Nanobody substitutions against a Spirosoma DUF7674 domain-containing protein

Target, a DUF7674 domain-containing protein from Spirosoma: MRTTIDQTNLRQLLAEQIPEAAATFKALPGGTSVFVTLHKLCEVTSVLAHQNRFRAVKHCLLAAEDLLLHAEPRISNAVCSVYVFQLSRLLDKRDARAEVIHYLLPKALRAEYRRQITSCLP

Starting nanobody binder, numbered sequentially along the chain: QVQLAETGGGLVQPGGARTLSCAASESDGIPLFMGWYRQAPGKPRELVAEIVSLGLTSYGDSLKGRFTISRDNAANTVNLQMNNLAPEDTALYYCNADDFPDRDKGYYWGQGTQVTVSS

The predicted pose of the binder on its target:
Amino acid sequence: MRTTIDQTNLRQLLAEQIPEAAATFKALPGGTSVFVTLHKLCEVTSVLAHQNRFRAVKHCLLAAEDLLLHAEPRISNAVCSVYVFQLSRLLDKRDARAEVIHYLLPKALRAEYRRQITSCLP
Amino acid sequence: QVQLAETGGGLVQPGGARTLSCAASESDGIPLFMGWYRQAPGKPRELVAEIVSLGLTSYGDSLKGRFTISRDNAANTVNLQMNNLAPEDTALYYCNADDFPDRDKGYYWGQGTQVTVSS
């Protein structure tokens, strides 16, 4: 039976899905909010991208995709409002790194990114 | 379905150099990721180097500077130049390719090639 993704299992799920940053998520205090956790996920994604560790970036993006599709509404909303919103800073650049991240974007994250950039244009 | 064939393993003396090569075949296109992992007896498999089709590279934390990965997209091959080899580099070296976006698909592994650095 599939366990619903909520605040009680979020940190463990991220540590399991992102081995490259497992220690980072395990180190978060037990009461860390969903909002702060998703900020950390974006920070981890950005650091890995600057290191050209794109398989690890893929793991971060897939974890965020799972949260968007399968987590409780508070978490899935934070994926949109925190993670995708902040990730746009990497995606909007005109360099090879941004191009790789664009190729890596899973379907639901890609759709949300496109929704956000079209909502902000004049 | 991607097929990976590694070559270039064997016995090498400490301080020596070796180039591993991996040819990818049966792919519908150029895999986004190609790279090398290694596994020494009793240890977990670890990343050695990876390269994306656009040419960006990354290396395992302790391997930067001695190892260089390169990729020929026209030949669909990836090479790992290993320099200044030491006994701790002895391991089974695996070529890997990965296609986005399927989590459960796209991970293709070669059978591995043994590199043994004599003590």

All structures and outcomes here were computed rather than measured, and real binding may differ.

The first variant combined F33H in CDR1 with S58G in CDR2 and was expected to reduce affinity greatly. Binder F33 had rested against target F54, R55 and L104, while binder S58 had touched target N52 and R53 and hydrogen-bonded to the N52 backbone. The variant could not be placed reliably on the target. A more polar ring at 33 or the missing hydroxyl at 58 could have been responsible, and the starting design remained the running best.

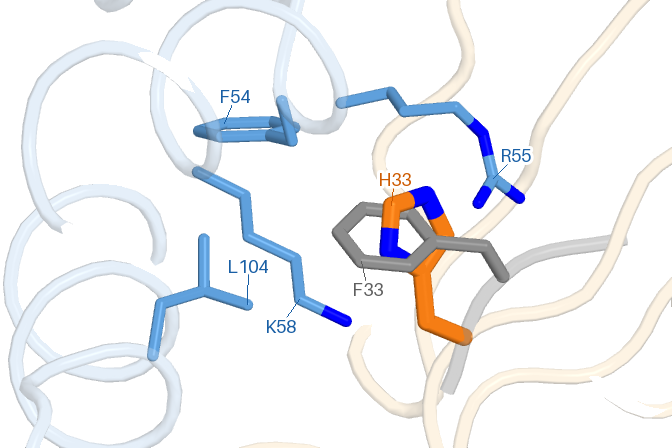
F33H beside target F54, R55, K58 and L104, with the old side chain gray, the new one orange and target residues blue, as in all close-ups. In every panel, a dashed line is a polar contact in that particular model; only those that persist from model to model count as bonds in the text.

S58Q alone was expected to enhance affinity and became the running best. Glutamine gave up serine's contacts with target N52 but stayed against target R53, a loop residue that its longer polar side chain may have suited. Contacts also shifted elsewhere: binder D99 replaced D98 as the salt-bridge partner of target K58, and binder Y37 lost its hydrogen bond to target R55. The gain may therefore have reflected a wider adjustment.

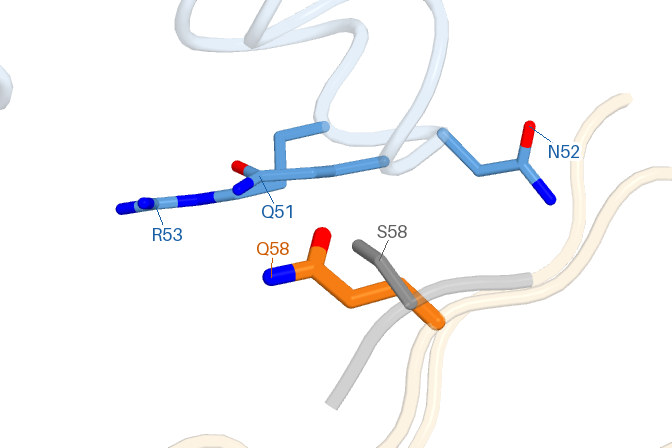
S58Q near target Q51, N52 and R53.

At the neighboring CDR2 position, T57A was also expected to enhance affinity and was carried forward. Threonine and alanine made the same hydrogen bond to target N52 through the binder's backbone. The contacts did not explain the improvement, although they suggested that threonine's hydroxyl and branching were dispensable.

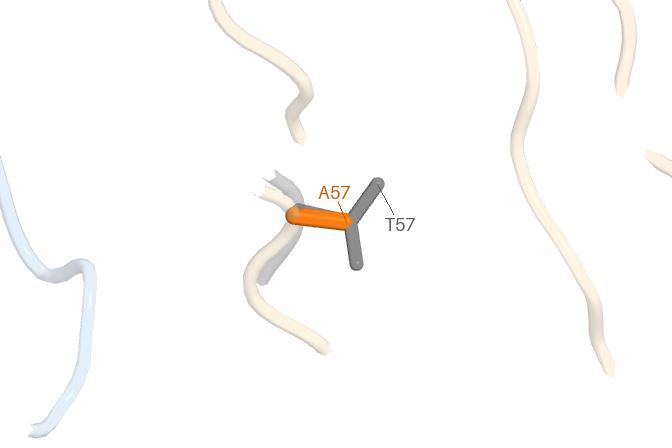
T57A, with no target residue close enough to be drawn.

With Y107E in CDR3, affinity was expected to rise, and this variant became the running best. The tyrosine had no consistent contact with the target by this point, whereas glutamate formed a salt bridge with target R55. Arginine can engage several acceptors at once, so an additional carboxylate near it was a plausible source of the gain.

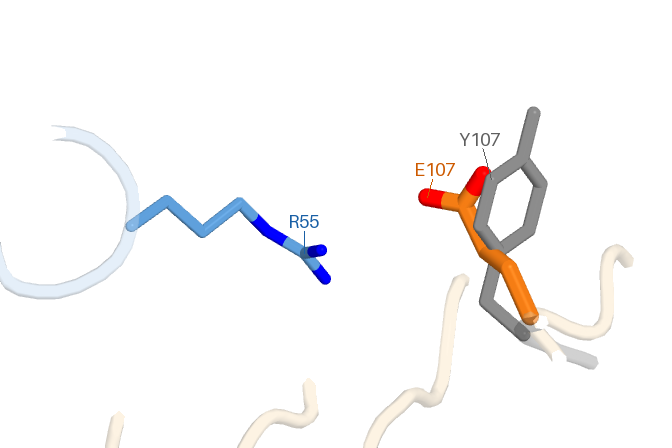
Y107E and target R55.

L32G in CDR1 brought a large drop in expected affinity and was not kept. Leucine had lain against target Y103 and L104, a hydrophobic patch on a helix. Glycine made no lasting contact, and binder L56 also lost touch with target R97. Removing the side chain probably left the patch uncovered and may have loosened the loop.

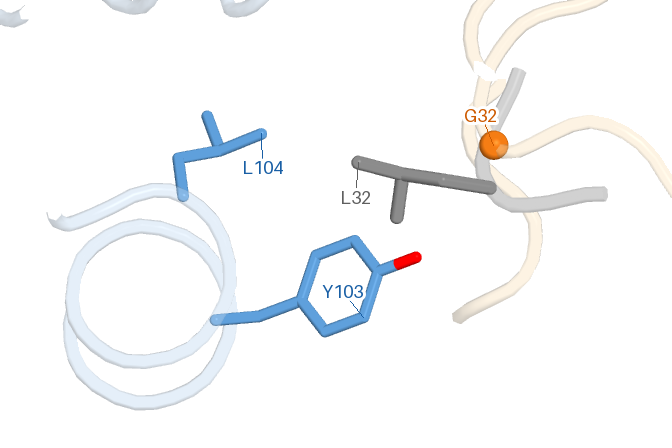
L32G next to target Y103 and L104.

L54R in CDR2 was expected to leave affinity about the same, so the running best stood. Leucine had contacted target E99 and V100. Arginine retained both, reached target A96 and added a salt bridge with E99. The new charge pair brought no evident benefit, perhaps because it was offset by the cost of desolvating and ordering a long side chain.

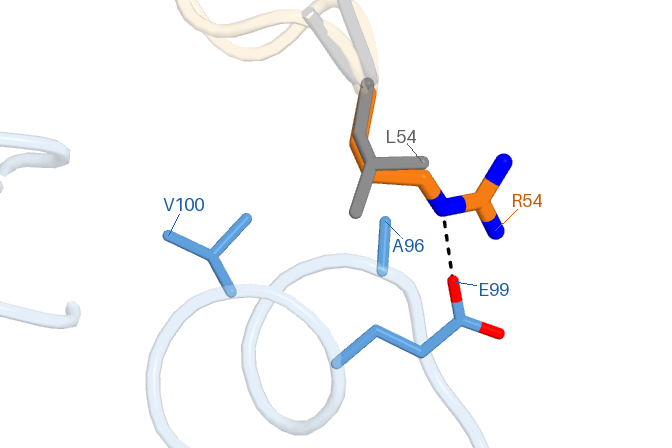
L54R alongside target A96, E99 and V100.

Introducing L32Y and L56Y together was expected to reduce affinity sharply, and neither was retained. Binder Y32 added target V100 to leucine's contacts with Y103 and L104. In CDR2, binder Y56 kept target F54 and A96 and gained N52 and V100, but lost R97. The backbone bond from binder A57 to target N52 disappeared, and binder D98 switched its salt bridge from target R55 to K58. The larger rings may have displaced the binder, though their effects could not be separated.

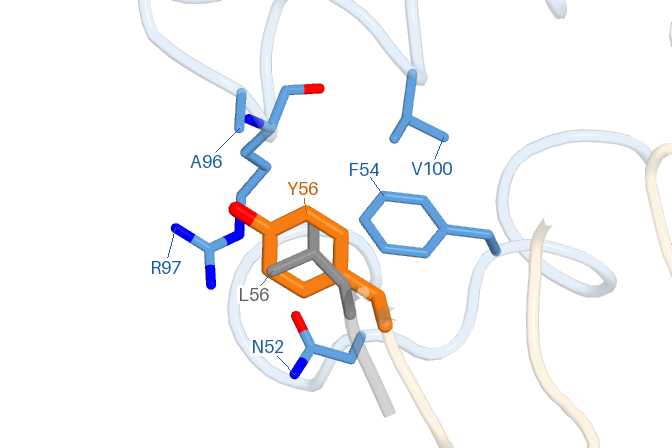
L56Y among target N52, F54, A96, R97 and V100.

The pairing of L54A with the CDR3 substitution D102G was expected to enhance affinity, giving a new running best. Where leucine had pressed against target E99 and V100, alanine only grazed these and A96, and binder L56 gained contact with target N52. Neither residue at binder position 102 engaged the target consistently. Less bulk may have helped CDR2 settle, or glycine may have eased the CDR3 conformation, but neither substitution was tested alone.

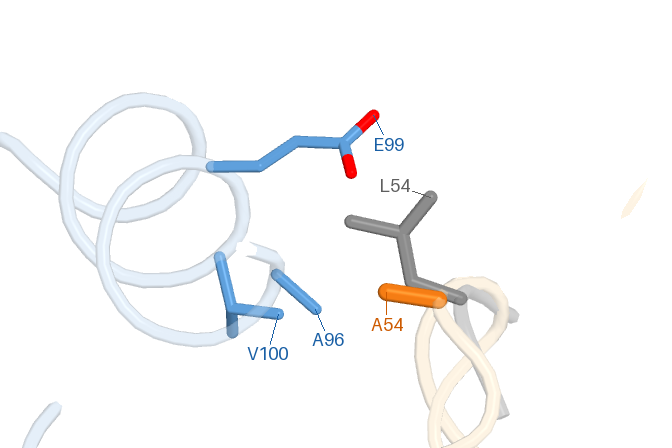
L54A facing target A96, E99 and V100.

Expected affinity fell with P101K in CDR3, which was set aside. Proline had made no regular target contact, and lysine merely brushed target Y103. Binder F100 gained contact with target K58, and binder R103 with target L62 and D66, while the salt bridge from binder D99 to target K58 was lost. This rearrangement suggested that proline had helped set the loop's shape.

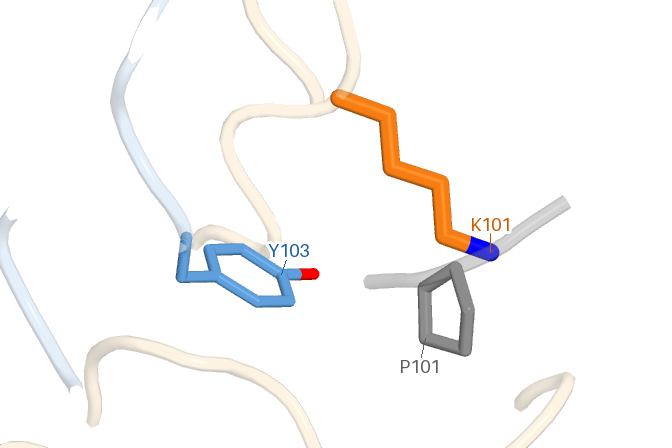
P101K near target Y103, with the old binder laid onto the new pose.

L56I was expected to reduce affinity, and leucine stayed. Both isomers contacted target N52, F54, A96 and R97. With isoleucine, binder F33 reached target L104, but binder A57 lost its backbone hydrogen bond to target N52, as it had in the variant containing L56Y. Branching closer to the main chain may have disturbed this stretch of CDR2.

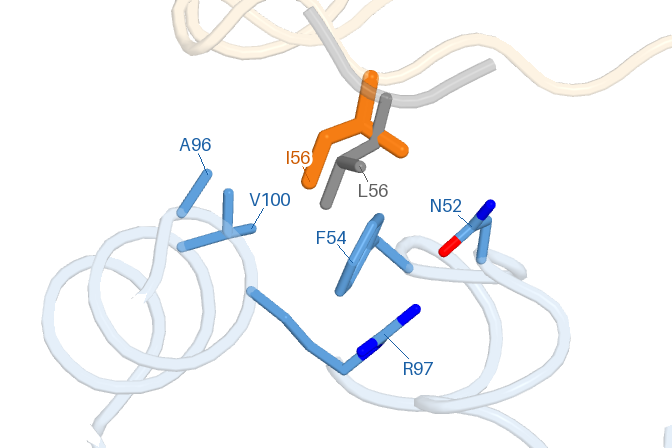
L56I surrounded by target N52, F54, A96, R97 and V100.

For F33D, the expectation was a large loss of affinity, so the running best was unchanged. Phenylalanine had lain against both target F54 and R55. Aspartate formed a salt bridge with R55 but no longer reached F54, and binder D98 picked up a salt bridge with target K58. The added charge pairs apparently could not replace an aromatic ring at this partly hydrophobic site.

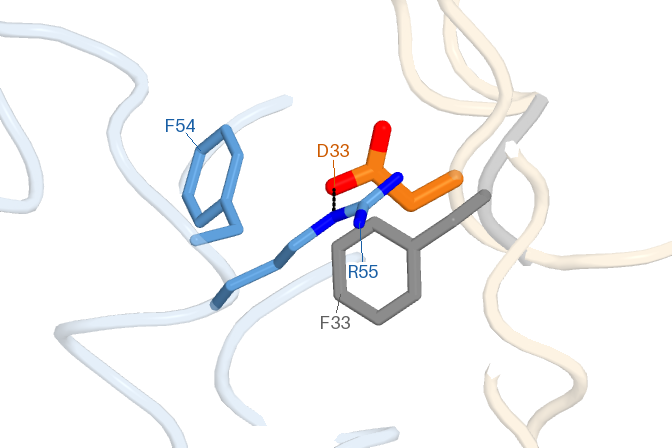
F33D beside target F54 and R55.

A57F was expected to lower affinity and was dropped. The backbone hydrogen bond to target N52 persisted, and the ring found no partner on the target. The contacts offered no explanation, but with alanine favored over both threonine and phenylalanine, a small side chain seemed to suit the position.

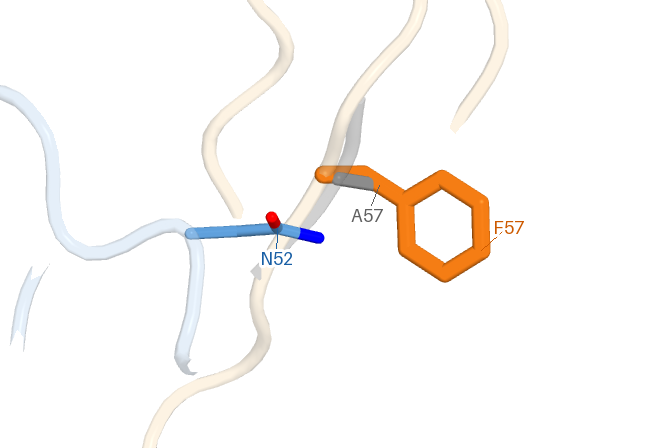
A57F and target N52.

No appreciable change in affinity was expected from L32Q, which was not adopted. Glutamine kept leucine's contact with target Y103 and lost the one with L104, which binder F33 now touched instead. Given the result with glycine, position 32 appeared to need a side chain long enough to reach target Y103, though not necessarily a hydrophobic one.

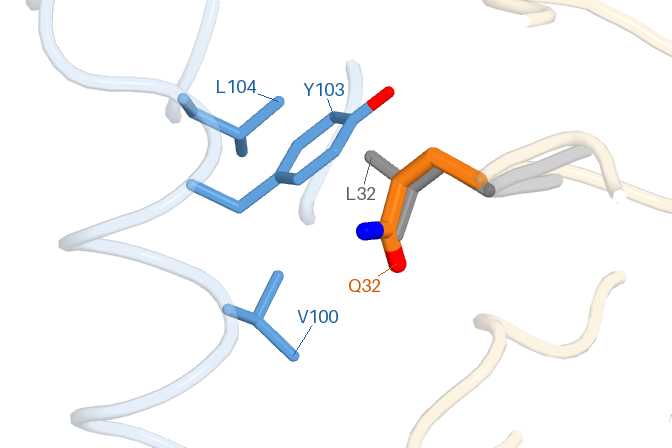
L32Q near target V100, Y103 and L104.

L32M combined with A54V likewise left expected affinity about level, and the running best held. Methionine stayed on target Y103 and exchanged L104 for V100, with binder F33 again picking up target L104. Valine sat more firmly than alanine against target A96, E99 and V100. Both substitutions seemed tolerable, although opposing effects could have cancelled.

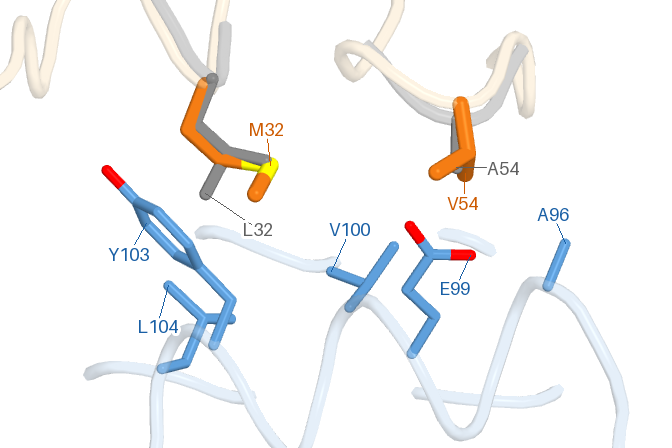
L32M and A54V with target A96, E99, V100, Y103 and L104.

Two CDR3 substitutions, F100G and K105P, were together expected to enhance affinity, and both were carried forward. Neither old residue had a persistent target contact in the running best. Afterwards, the backbones of binder G100 and G102 hydrogen-bonded to target K58, which lost its salt bridge with binder D99 and was lightly touched by binder P105. Binder P101 came against target Y103, and binder A54 against target A96. Glycine's freedom and proline's restraint may have reshaped the loop around the lysine, but their separate contributions were unknown.

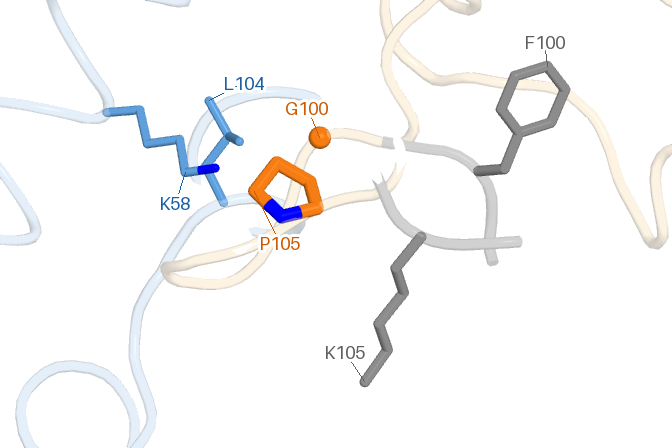
F100G and K105P near target K58 and L104, with the old binder laid onto the new pose.

Q58D was expected to reduce affinity, so glutamine was retained. Aspartate still touched target R53 but formed no salt bridge with it, and binder A54 lost contact with target A96. Since glutamine had also outperformed serine, length may have mattered more here than a complementary charge.

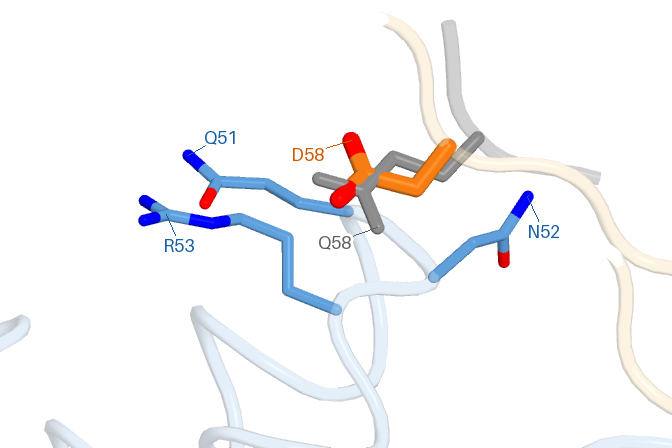
Q58D next to target Q51, N52 and R53.

A steep decline in affinity was expected when E50Q in CDR2 was combined with G102Q in CDR3, and the pair was discarded. Binder Q50 remained against target R55, but a neutral hydrogen bond replaced glutamate's salt bridge. Binder Q102 preserved the backbone bond to target K58. The lost charge was the most visible explanation, although strain from replacing the glycine could not be excluded.

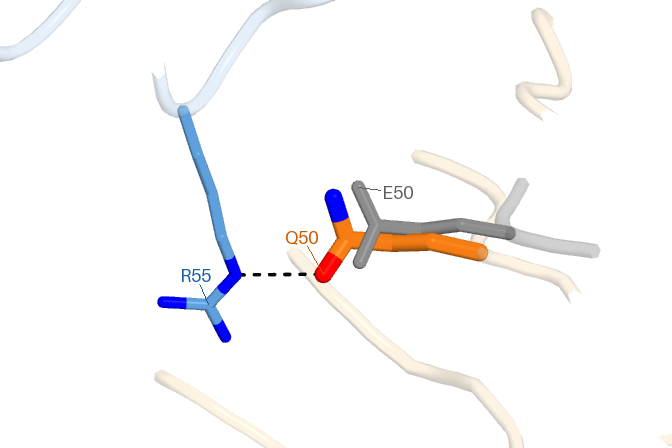
E50Q and target R55.

D99R with G102T, both in CDR3, was expected to reduce affinity substantially and was not kept. Binder position 99 only skimmed target Y103 with either side chain. Threonine lost glycine's backbone bond to target K58, as did binder G100. Binder D98 and R103 lost close contact with target R55 and L62, respectively, while binder F33 and P101 gained target L104. A branched residue may have distorted the turn, or the added positive charge may have been unwelcome near target R55 and K58.

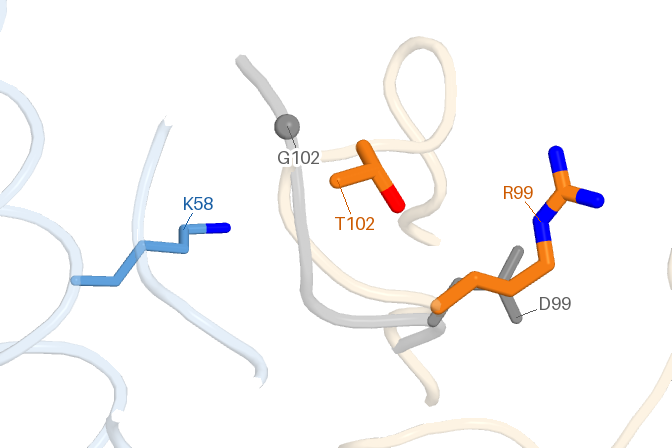
G102T and D99R, with target K58.

The best design overall carried L54A, T57A, S58Q, F100G, D102G, K105P and Y107E. It had a confidently modelled interface and was expected to bind far more strongly than the starting nanobody.

Final sequence: QVQLAETGGGLVQPGGARTLSCAASESDGIPLFMGWYRQAPGKPRELVAEIVSAGLAQYGDSLKGRFTISRDNAANTVNLQMNNLAPEDTALYYCNADDGPGRDPGEYWGQGTQVTVSS

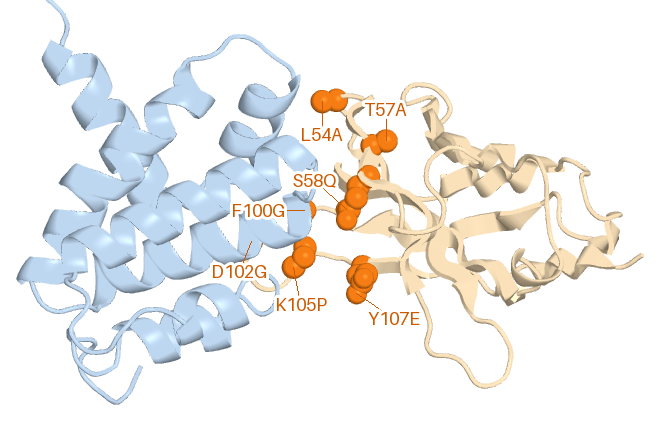
The whole final complex, with the target pale blue, the binder pale orange and side chains that differ from the start shown as orange spheres.

Overall, the predictions favored a binder that surrounded target R55 with acidic and polar groups: salt bridges from E50, D98 and E107, and a hydrogen bond from N96. They also favored hydrophobic cover nearby, with an aromatic ring at binder position 33 against target F54 and R55, and leucine at 56 against target F54, A96 and R97. Binder position 32 needed a medium-sized side chain reaching target Y103, such as leucine, glutamine or methionine.

At the target's N52 and R53 loop, the preferred binder residues were a small A57, bonding through its backbone, and a longer, neutral Q58. Binder position 54 tolerated a range of side chains. In CDR3, the favored arrangement offered target K58 the backbones of G100 and G102, placed P101 against target Y103, and paired binder R103 with target D66.

The predictions argued against removing the binder's side chain at 32, trading the ring at 33 for an acid, putting isoleucine at 56, adding bulk at 57 and replacing P101 with lysine. Tyrosines at 32 and 56, neutralizing E50, arginine at 99 and replacing G102 were disfavored only in pairs, so their individual costs remained uncertain. An extra salt bridge was favored at binder position 107, where no steady contact was sacrificed, but gave no net predicted benefit when it replaced a hydrophobic residue at 33 or 54.